Researcher: The target is a DUF2141 domain-containing protein from an unclassified Bacteroides, with this sequence: MSGQSATLTIEITKIRFEKGWIRLGLYNHPDQFPVNPSRTYDFRKTSLKDGMMEIILDDILPGTYAISLLDDVNGNDQMDYKLVKIPGEGFGFSNNIKPGLKHPPYDQCSFLIPEGQYRIRIEMQYFGKKT

The starting design is a 94-residue minibinder: LVELLKVKNDNVVFYEPPESELEELLNSEKVDAGFSIDKNNNEIWMSIFKKDGKYYGVFIEEKDGKPFVVAFVSDDEDIVEDALLEAKIKVLEQ

This is the structural model for those sequences.
């Protein structure tokens, strides 16, 4: 695929906490999912609108991938009283597959990234009550 | 790991659930779910199910493809939630 590349736009919705980071894992092999991604990205949450954030990944080879998201509410000022005991952690998987007892199967989360511009939406899920 | 996670709280029951119970819970109302990864890339899963007026918290740590499973049961969802979060902290600090 000489000269072939993809740009993936990921719309992340239902982000519960405005501070901290989103960690994105990009997987191109089933044996890696969901803990050993081929690429890892960290994005600071600096411009949320109604719990929404966009991430743009450039220079992706077209192909089949899965994505995991983690909401890591960490930071100097974000380590206050609310986060000292039990930080709120969010997660999400491509194709918005809901887990049973463990992570969803890779092939349920996998999707094709075509050449050029491509957009997906991933909805965050959280454990526990919003505080 | 069981000894580390054993609960000293009279308001919650702690045990190792049999596989048949896990299958029944999967067919029950799922109330909540959590996912974490520890420093060694081990998966930590937390789920809360509601069955027969009780809340069942299932905690799973999967290490090298081998799952460790415990459960917490209470009439109060907040107690189950707190028990699961405490178990996560204990495993992460291990």
């Amino acid at each position: 695929m000489s000269g072939q590349s993809a740009t993936l736009t990921i719309e992340i919705t239902k982000i519960r906490f405005e501070k901290g980071w989103i960690r994105l894992g990009l997987y191109n092999h089933p044996d890696q999912f969901p803990v050993n991604p081929s690429r890892t990205y960290d994005f600071r949450k600096t411009s949320l609108k109604d719990g929404m954030m966009e991430i743009i990944l450039d220079d992706i080879l077209p192909g089949t991938y899965a994505i995991s998201l983690l909401d890591d509410v960490n930071g100097n000022d974000q380590m206050d009283y609310k986060l000292v005991k039990i930080p709120g952690e969010g997660f999400g998987f491509s194709n918005n597959i809901k887990p049973g007892l463990k992570h969803p199967p890779y092939d349920q989360c996998s999707f094709l990234i075509p050449e050029g511009q491509y957009r997906i939406r991933i909805e965050m899920q959280y454990f526990g009550k919003k505080t | 790991l069981v000894e580390l996670l054993k609960v000293k709280n009279d308001n919650v029951v702690f045990y190792e659930p049999p596989e048949s119970e896990l299958e029944e819970l999967l067919n029950s109302e799922k109330v909540d779910a959590g996912f974490s990864i520890d420093k060694n890339n081990n998966e930590i899963w937390m789920s809360i199910f509601k069955k027969d007026g009780k809340y069942y918290g299932v905690f799973i740590e999967e290490k090298d493809g081998k799952p460790f499973v415990v459960a917490f049961v209470s009439d109060d969802e907040d107690i189950v939630e707190d028990a699961l979060l405490e178990a996560k902290i204990k495993v992460l600090e291990q």

How does it sit on the target?

Modeller: None of these binders has been made or tested, so all structures and outcomes are predictions. The binder's F35, on strand 2, rests against the target's P34, L70, F91 and F93. Nearby, W45 on strand 3 meets the target's F93 and its loop from P99 to H103. Two target side chains are held in hydrophobic clusters: L101 by the binder's L22, L26, F49, V58 and I60, and F127 by its M46, I48, L84 and L85.

Researcher: The binder's K30, on strand 2, hydrogen-bonds to the target backbone at P99 and G100, while L84 in helix 2 touches target F127. What do K30E and L84P do?

Modeller: The design ranks far worse than the start and has no reliable pose. Glutamate cannot donate lysine's hydrogen bonds, and proline probably disrupts the helix, so either could be responsible.

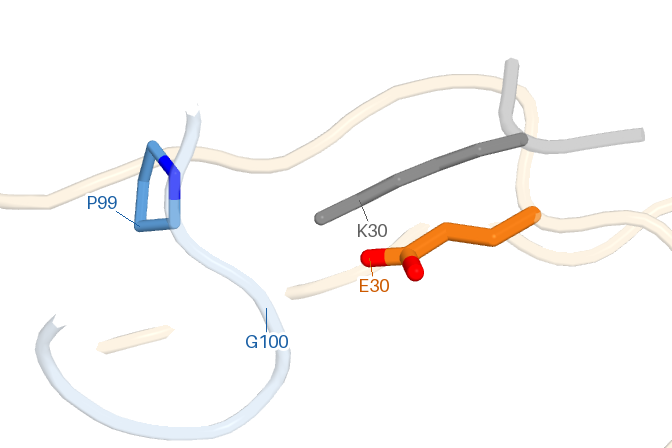
K30E beside target P99 and G100, with the old side chain gray, the new one orange and target residues blue, as in all close-ups. Only one of the repeated predictions is pictured each time, with dashes for its possible hydrogen bonds; only those that persist from model to model count as bonds in the text.

Researcher: What about D32H with V58F? D32 touches target F127 and hydrogen-bonds to the G128 backbone, and V58 on strand 4 meets target L101.

Modeller: Together they are expected to reduce affinity. H32 lies along target F127, G128 and K129 without the hydrogen bond. F58 still reaches L101, but the binder's L22 and L26 lose target L101 and G100, respectively. The larger ring may crowd helix 1 away, though the missing bond could matter too.

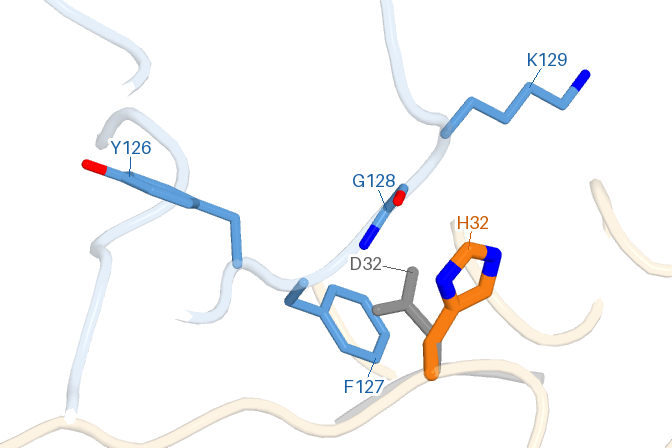
D32H with target Y126, F127, G128 and K129.

Researcher: And K30N with W45E, changing that backbone-bonding lysine and the tryptophan against target F93, P99 and L101 to H103?

Modeller: This pair is predicted to be very harmful, leaving the binder's placement uncertain. A charge on that largely nonpolar patch is probably costly, and asparagine may be too short to stand in for lysine.

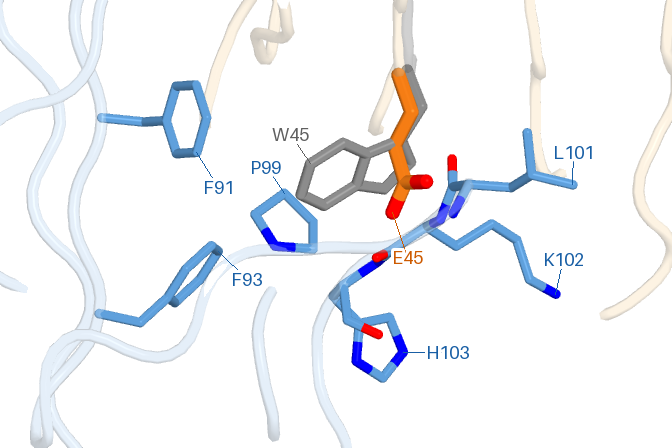
W45E laid onto the earlier design's pose, with target F91, F93, P99 and L101 to H103.

Researcher: How does W45Q fare alone on the same patch?

Modeller: It also ranks far worse, with no dependable pose. Glutamine is neutral, which suggests that trading the nonpolar ring for a polar group does damage even without a charge.

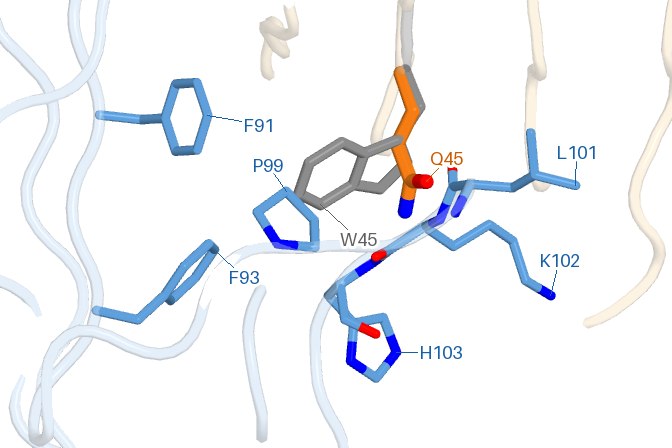
W45Q laid onto the earlier design's pose, with target F91, F93, P99 and L101 to H103.

Researcher: E43 on strand 3 touches target P34 and V35, and I60 on strand 4 touches target L101 and K102. What happens with E43N and I60F?

Modeller: The design ranks worse. Its contacts are too uncertain to explain why, although a ring at 60 might overfill the space around L101.

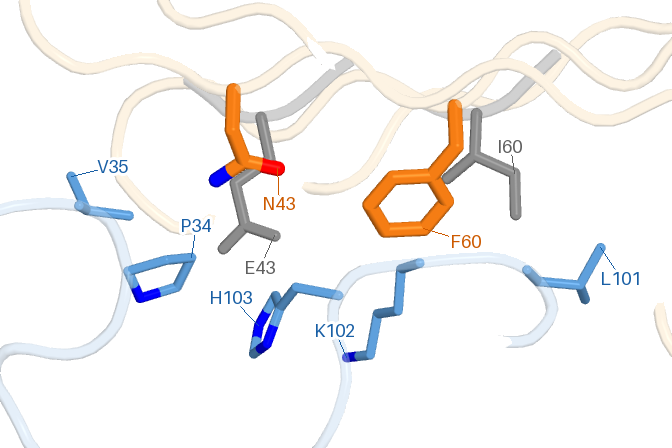
I60F and E43N with target P34, V35 and L101 to H103.

Researcher: And E43M alone, beside the same P34 and V35?

Modeller: That is predicted to be harmful. M43 keeps both contacts and adds target H103, but hydrogen bonds from K30 to target G100 and from N41 to target N36 disappear, as does I60's contact with target K102. The methionine may shift its neighbours as it settles in.

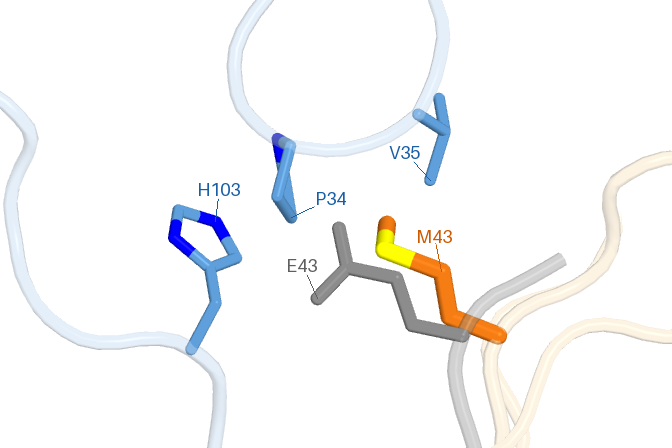
E43M with target P34, V35 and H103.

Researcher: D32V and F35L change the aspartate bonded to target G128 and the ring against target P34, L70, F91 and F93. What follows?

Modeller: They are expected to reduce affinity sharply, and no clear pose emerges. Valine's side chain cannot hydrogen-bond, and leucine may cover the aromatic patch poorly, but their effects cannot be separated.

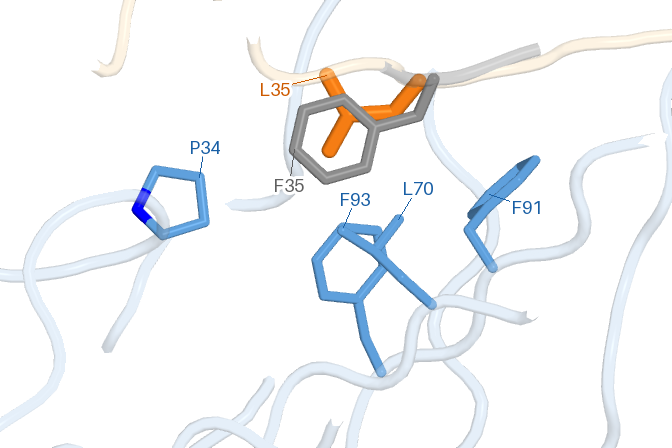
F35L laid onto the earlier design's pose, with target P34, L70, F91 and F93.

Researcher: What of K30R, at the target's P99 and G100 backbone, with M46L, where strand 3 meets target F127?

Modeller: The design ranks far worse and cannot be placed reliably. Both mutations preserve chemical character, so shape may matter at one or both sites.

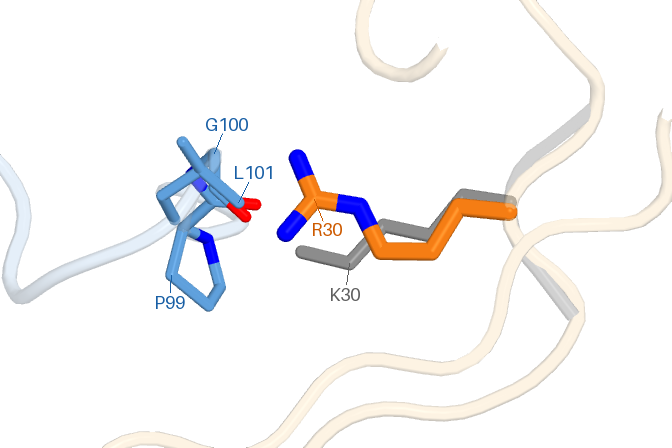
K30R laid onto the earlier design's pose, with target P99, G100 and L101.

Researcher: How about E43A with W45M, replacing the glutamate at target P34 and V35 and the tryptophan across F93 and the P99 loop?

Modeller: The pair is expected to enhance affinity, and both mutations carry forward in the best design so far. A43 only grazes V35, and M45 contacts target K102 and H103. The binder's A33 now meets P99, and its E81 bonds to the target's K129 backbone, while L26 and K30 lose target G100 and F35 loses target L70. Smaller nonpolar side chains may let the sheet settle differently, but neither mutation can take the credit alone.

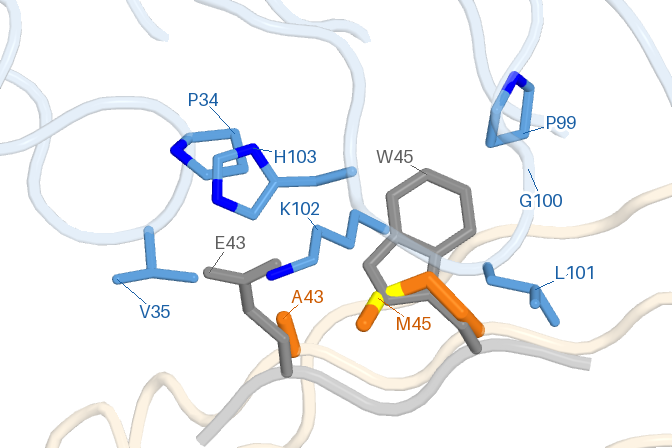
W45M and E43A with target P34, V35 and P99 to H103.

Researcher: From there, what do M45K and L84F do? M45 lies against target K102 and H103, and L84 against target F127.

Modeller: They are predicted to be very harmful, with no trustworthy pose. Lysine would put a positive charge near K102 where polar replacements have already fared badly, and F84 might crowd F127.

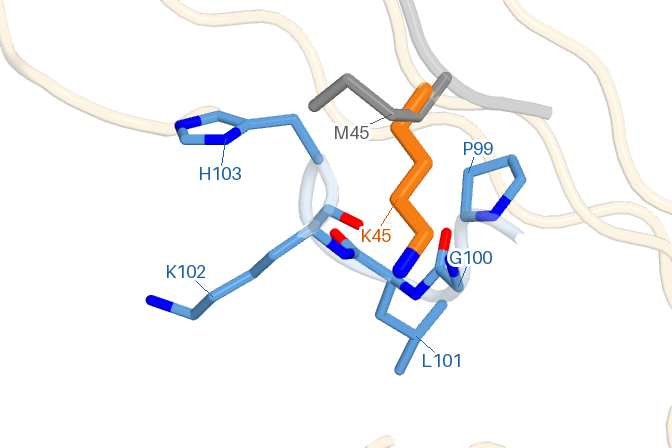
M45K laid onto the earlier design's pose, with target P99 to H103.

Researcher: S47 on strand 3 hydrogen-bonds to the target's G100 backbone, and I60 touches L101. What about S47Q with I60V?

Modeller: The pair is predicted to be harmless, ranking about the same, and is not kept. Q47 bonds to the target backbone at P99 and G100 and touches L101, which V60 also reaches. However, the binder's K30 and A33 lose P99, so gains and losses may cancel.

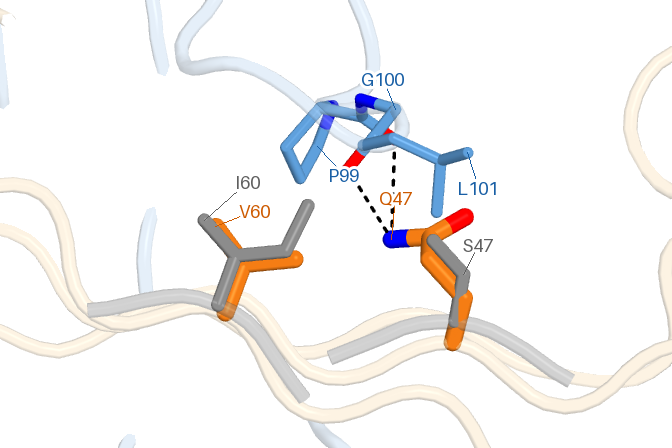
S47Q and I60V with target P99, G100 and L101.

Researcher: And L26E with I79T? L26 in helix 1 touches target L101, while I79 in helix 2 has no consistent target contact.

Modeller: This ranks better and becomes the best design so far, with both mutations kept. E26 still touches L101, and T79 has no steady partner, so the contacts don't explain the gain. Polar residues may suit these positions if they are partly exposed to water.

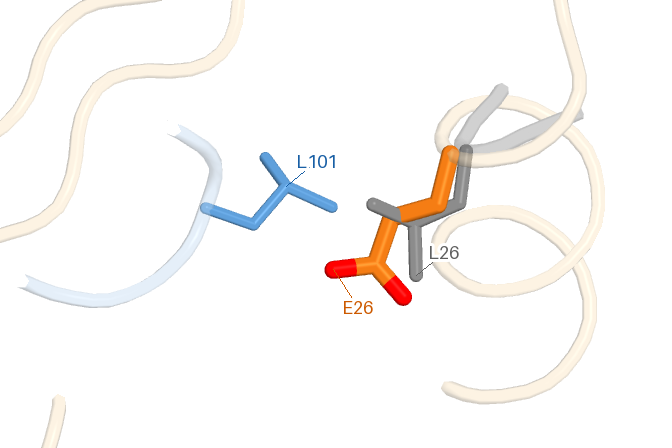
L26E beside target L101.

Researcher: A33 on strand 2 rests against target P99. What does A33P do?

Modeller: It is expected to reduce affinity. P33 only brushes target F91, P99, Y126 and F127, and the binder's F35 loses a contact with P99. Proline lacks a backbone NH and restricts the chain's angles, so it probably distorts the strand.

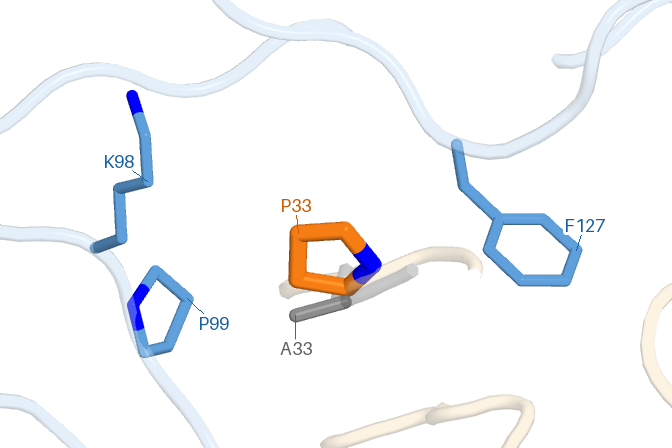
A33P with target K98, P99 and F127.

Researcher: On the same strand, S36 hydrogen-bonds to target E89. How does S36T fare?

Modeller: It is predicted to be helpful and joins the best design so far. T36 loses that bond and only skims target L70 and E89. The binder's F35 trades target P99 for H103, S47 loses its bond to G100, and E81 loses F127. These contacts don't clearly explain the gain, but threonine's branched side chain favors strands and may steady this one.

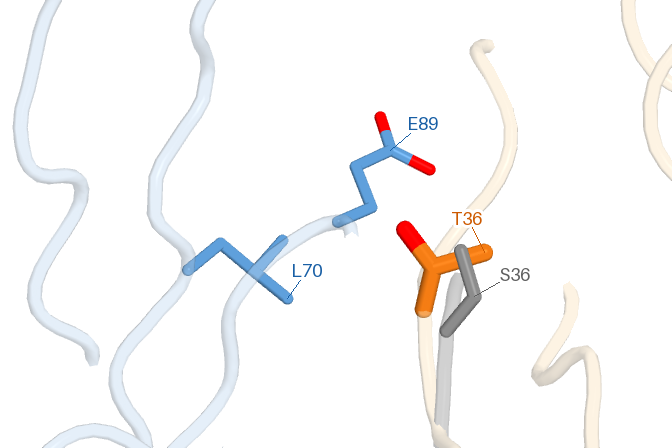
S36T with target L70 and E89.

Researcher: What about I37H with L85T? I37 on strand 2 meets target V35 and L70, and L85 in helix 2 meets target F127.

Modeller: That ranks worse than the best design so far. H37 keeps only L70, T85 hardly reaches F127, and F35 loses target L70 and H103. The binder's N41, S47 and E81 gain contacts, but these apparently cannot offset thinner hydrophobic packing.

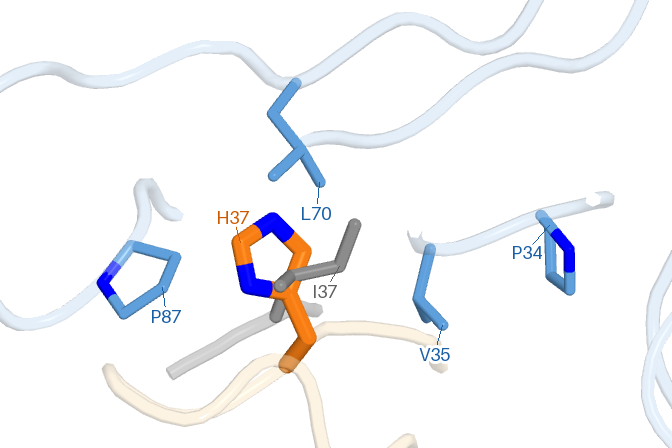
I37H with target P34, V35, L70 and P87.

Researcher: G34, also on strand 2, makes only glancing contact with target F91 and F127. And G34W?

Modeller: The mutation is predicted to be harmful. W34 lies against both rings and bonds to the target's E89 backbone, and the binder's N41 and S47 gain hydrogen bonds. Yet its E81 loses target G128 and K129. The bulky ring may push that loop away from helix 2, outweighing the added contacts.

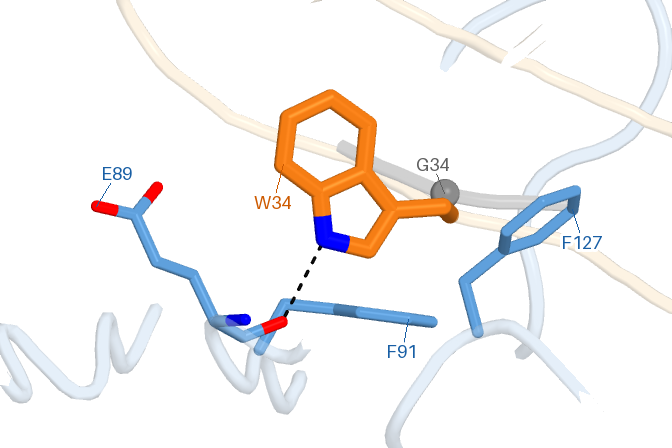
G34W with target E89, F91 and F127.

Researcher: F35 now touches target P34, L70, F91, F93 and H103. What does F35M do?

Modeller: It is expected to reduce affinity. M35 keeps only P34 and F93, and the binder's I37 loses L70. A narrow, flexible chain probably cannot cover this patch as a flat ring does.

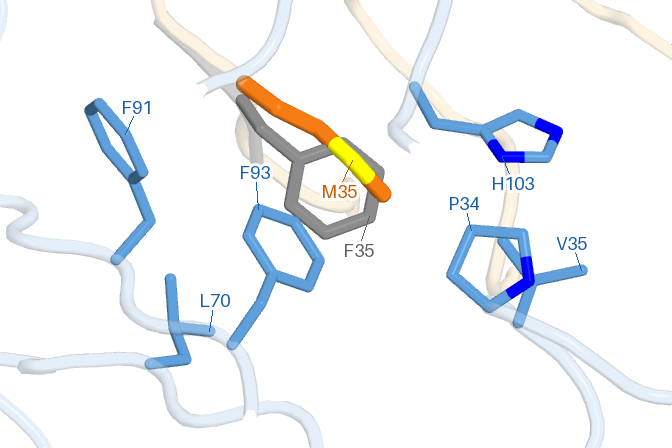
F35M with target P34, V35, L70, F91, F93 and H103.

Researcher: D78 in helix 2 forms a salt bridge with target K129. What about D78N?

Modeller: The ranking is essentially unchanged, and D78 stays. N78 makes only faint contact with K129, suggesting that the bridge adds little, perhaps because water competes for both charges.

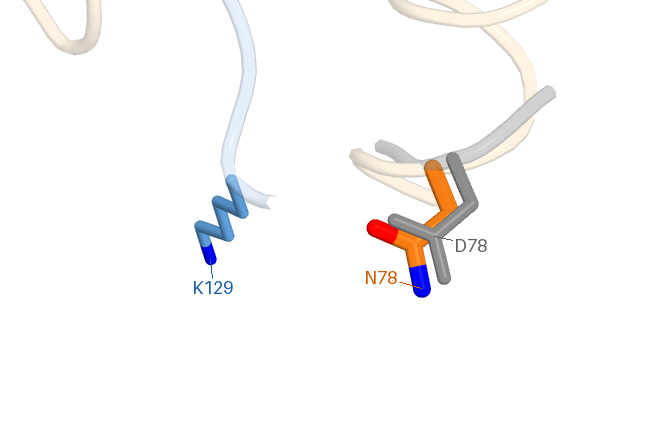
D78N beside target K129.

Researcher: Which design is best overall?

Modeller: The one carrying L26E, S36T, E43A, W45M and I79T ranks far better than the start and has a confidently predicted interface: LVELLKVKNDNVVFYEPPESELEELENSEKVDAGFTIDKNNNAIMMSIFKKDGKYYGVFIEEKDGKPFVVAFVSDDEDTVEDALLEAKIKVLEQ

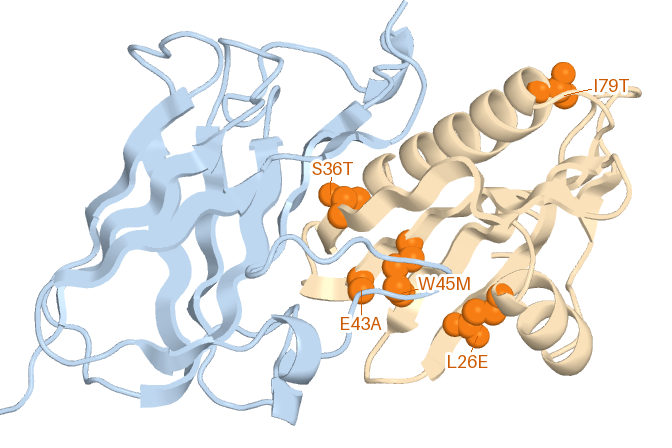
The final complex, with the target pale blue, the binder pale orange and side chains that differ from the start as orange spheres.

Researcher: What does this target want from a binder?

Modeller: The predictions favor phenylalanine at binder position 35 against the target's P34, L70, F91 and F93, with isoleucine nearby at 37. They favor a nonpolar residue at 45, with the best result from methionine paired with alanine at 43. Target L101 sits among the binder's L22, F49, V58 and I60, and target F127 among M46, I48, L84 and L85. Threonine is favored at 36, as is the pair E26 and T79.

Around these patches, the binder's K30 and D32 bond to the target backbone and seem worth keeping, though neither is changed alone. The charge at 78 appears dispensable. The predictions disfavor polar or charged residues at 45, proline at 33, tryptophan at 34, and methionine at 35 or 43. Paired mutations also suggest, less firmly, avoiding aromatic bulk at 58, 60 and 84.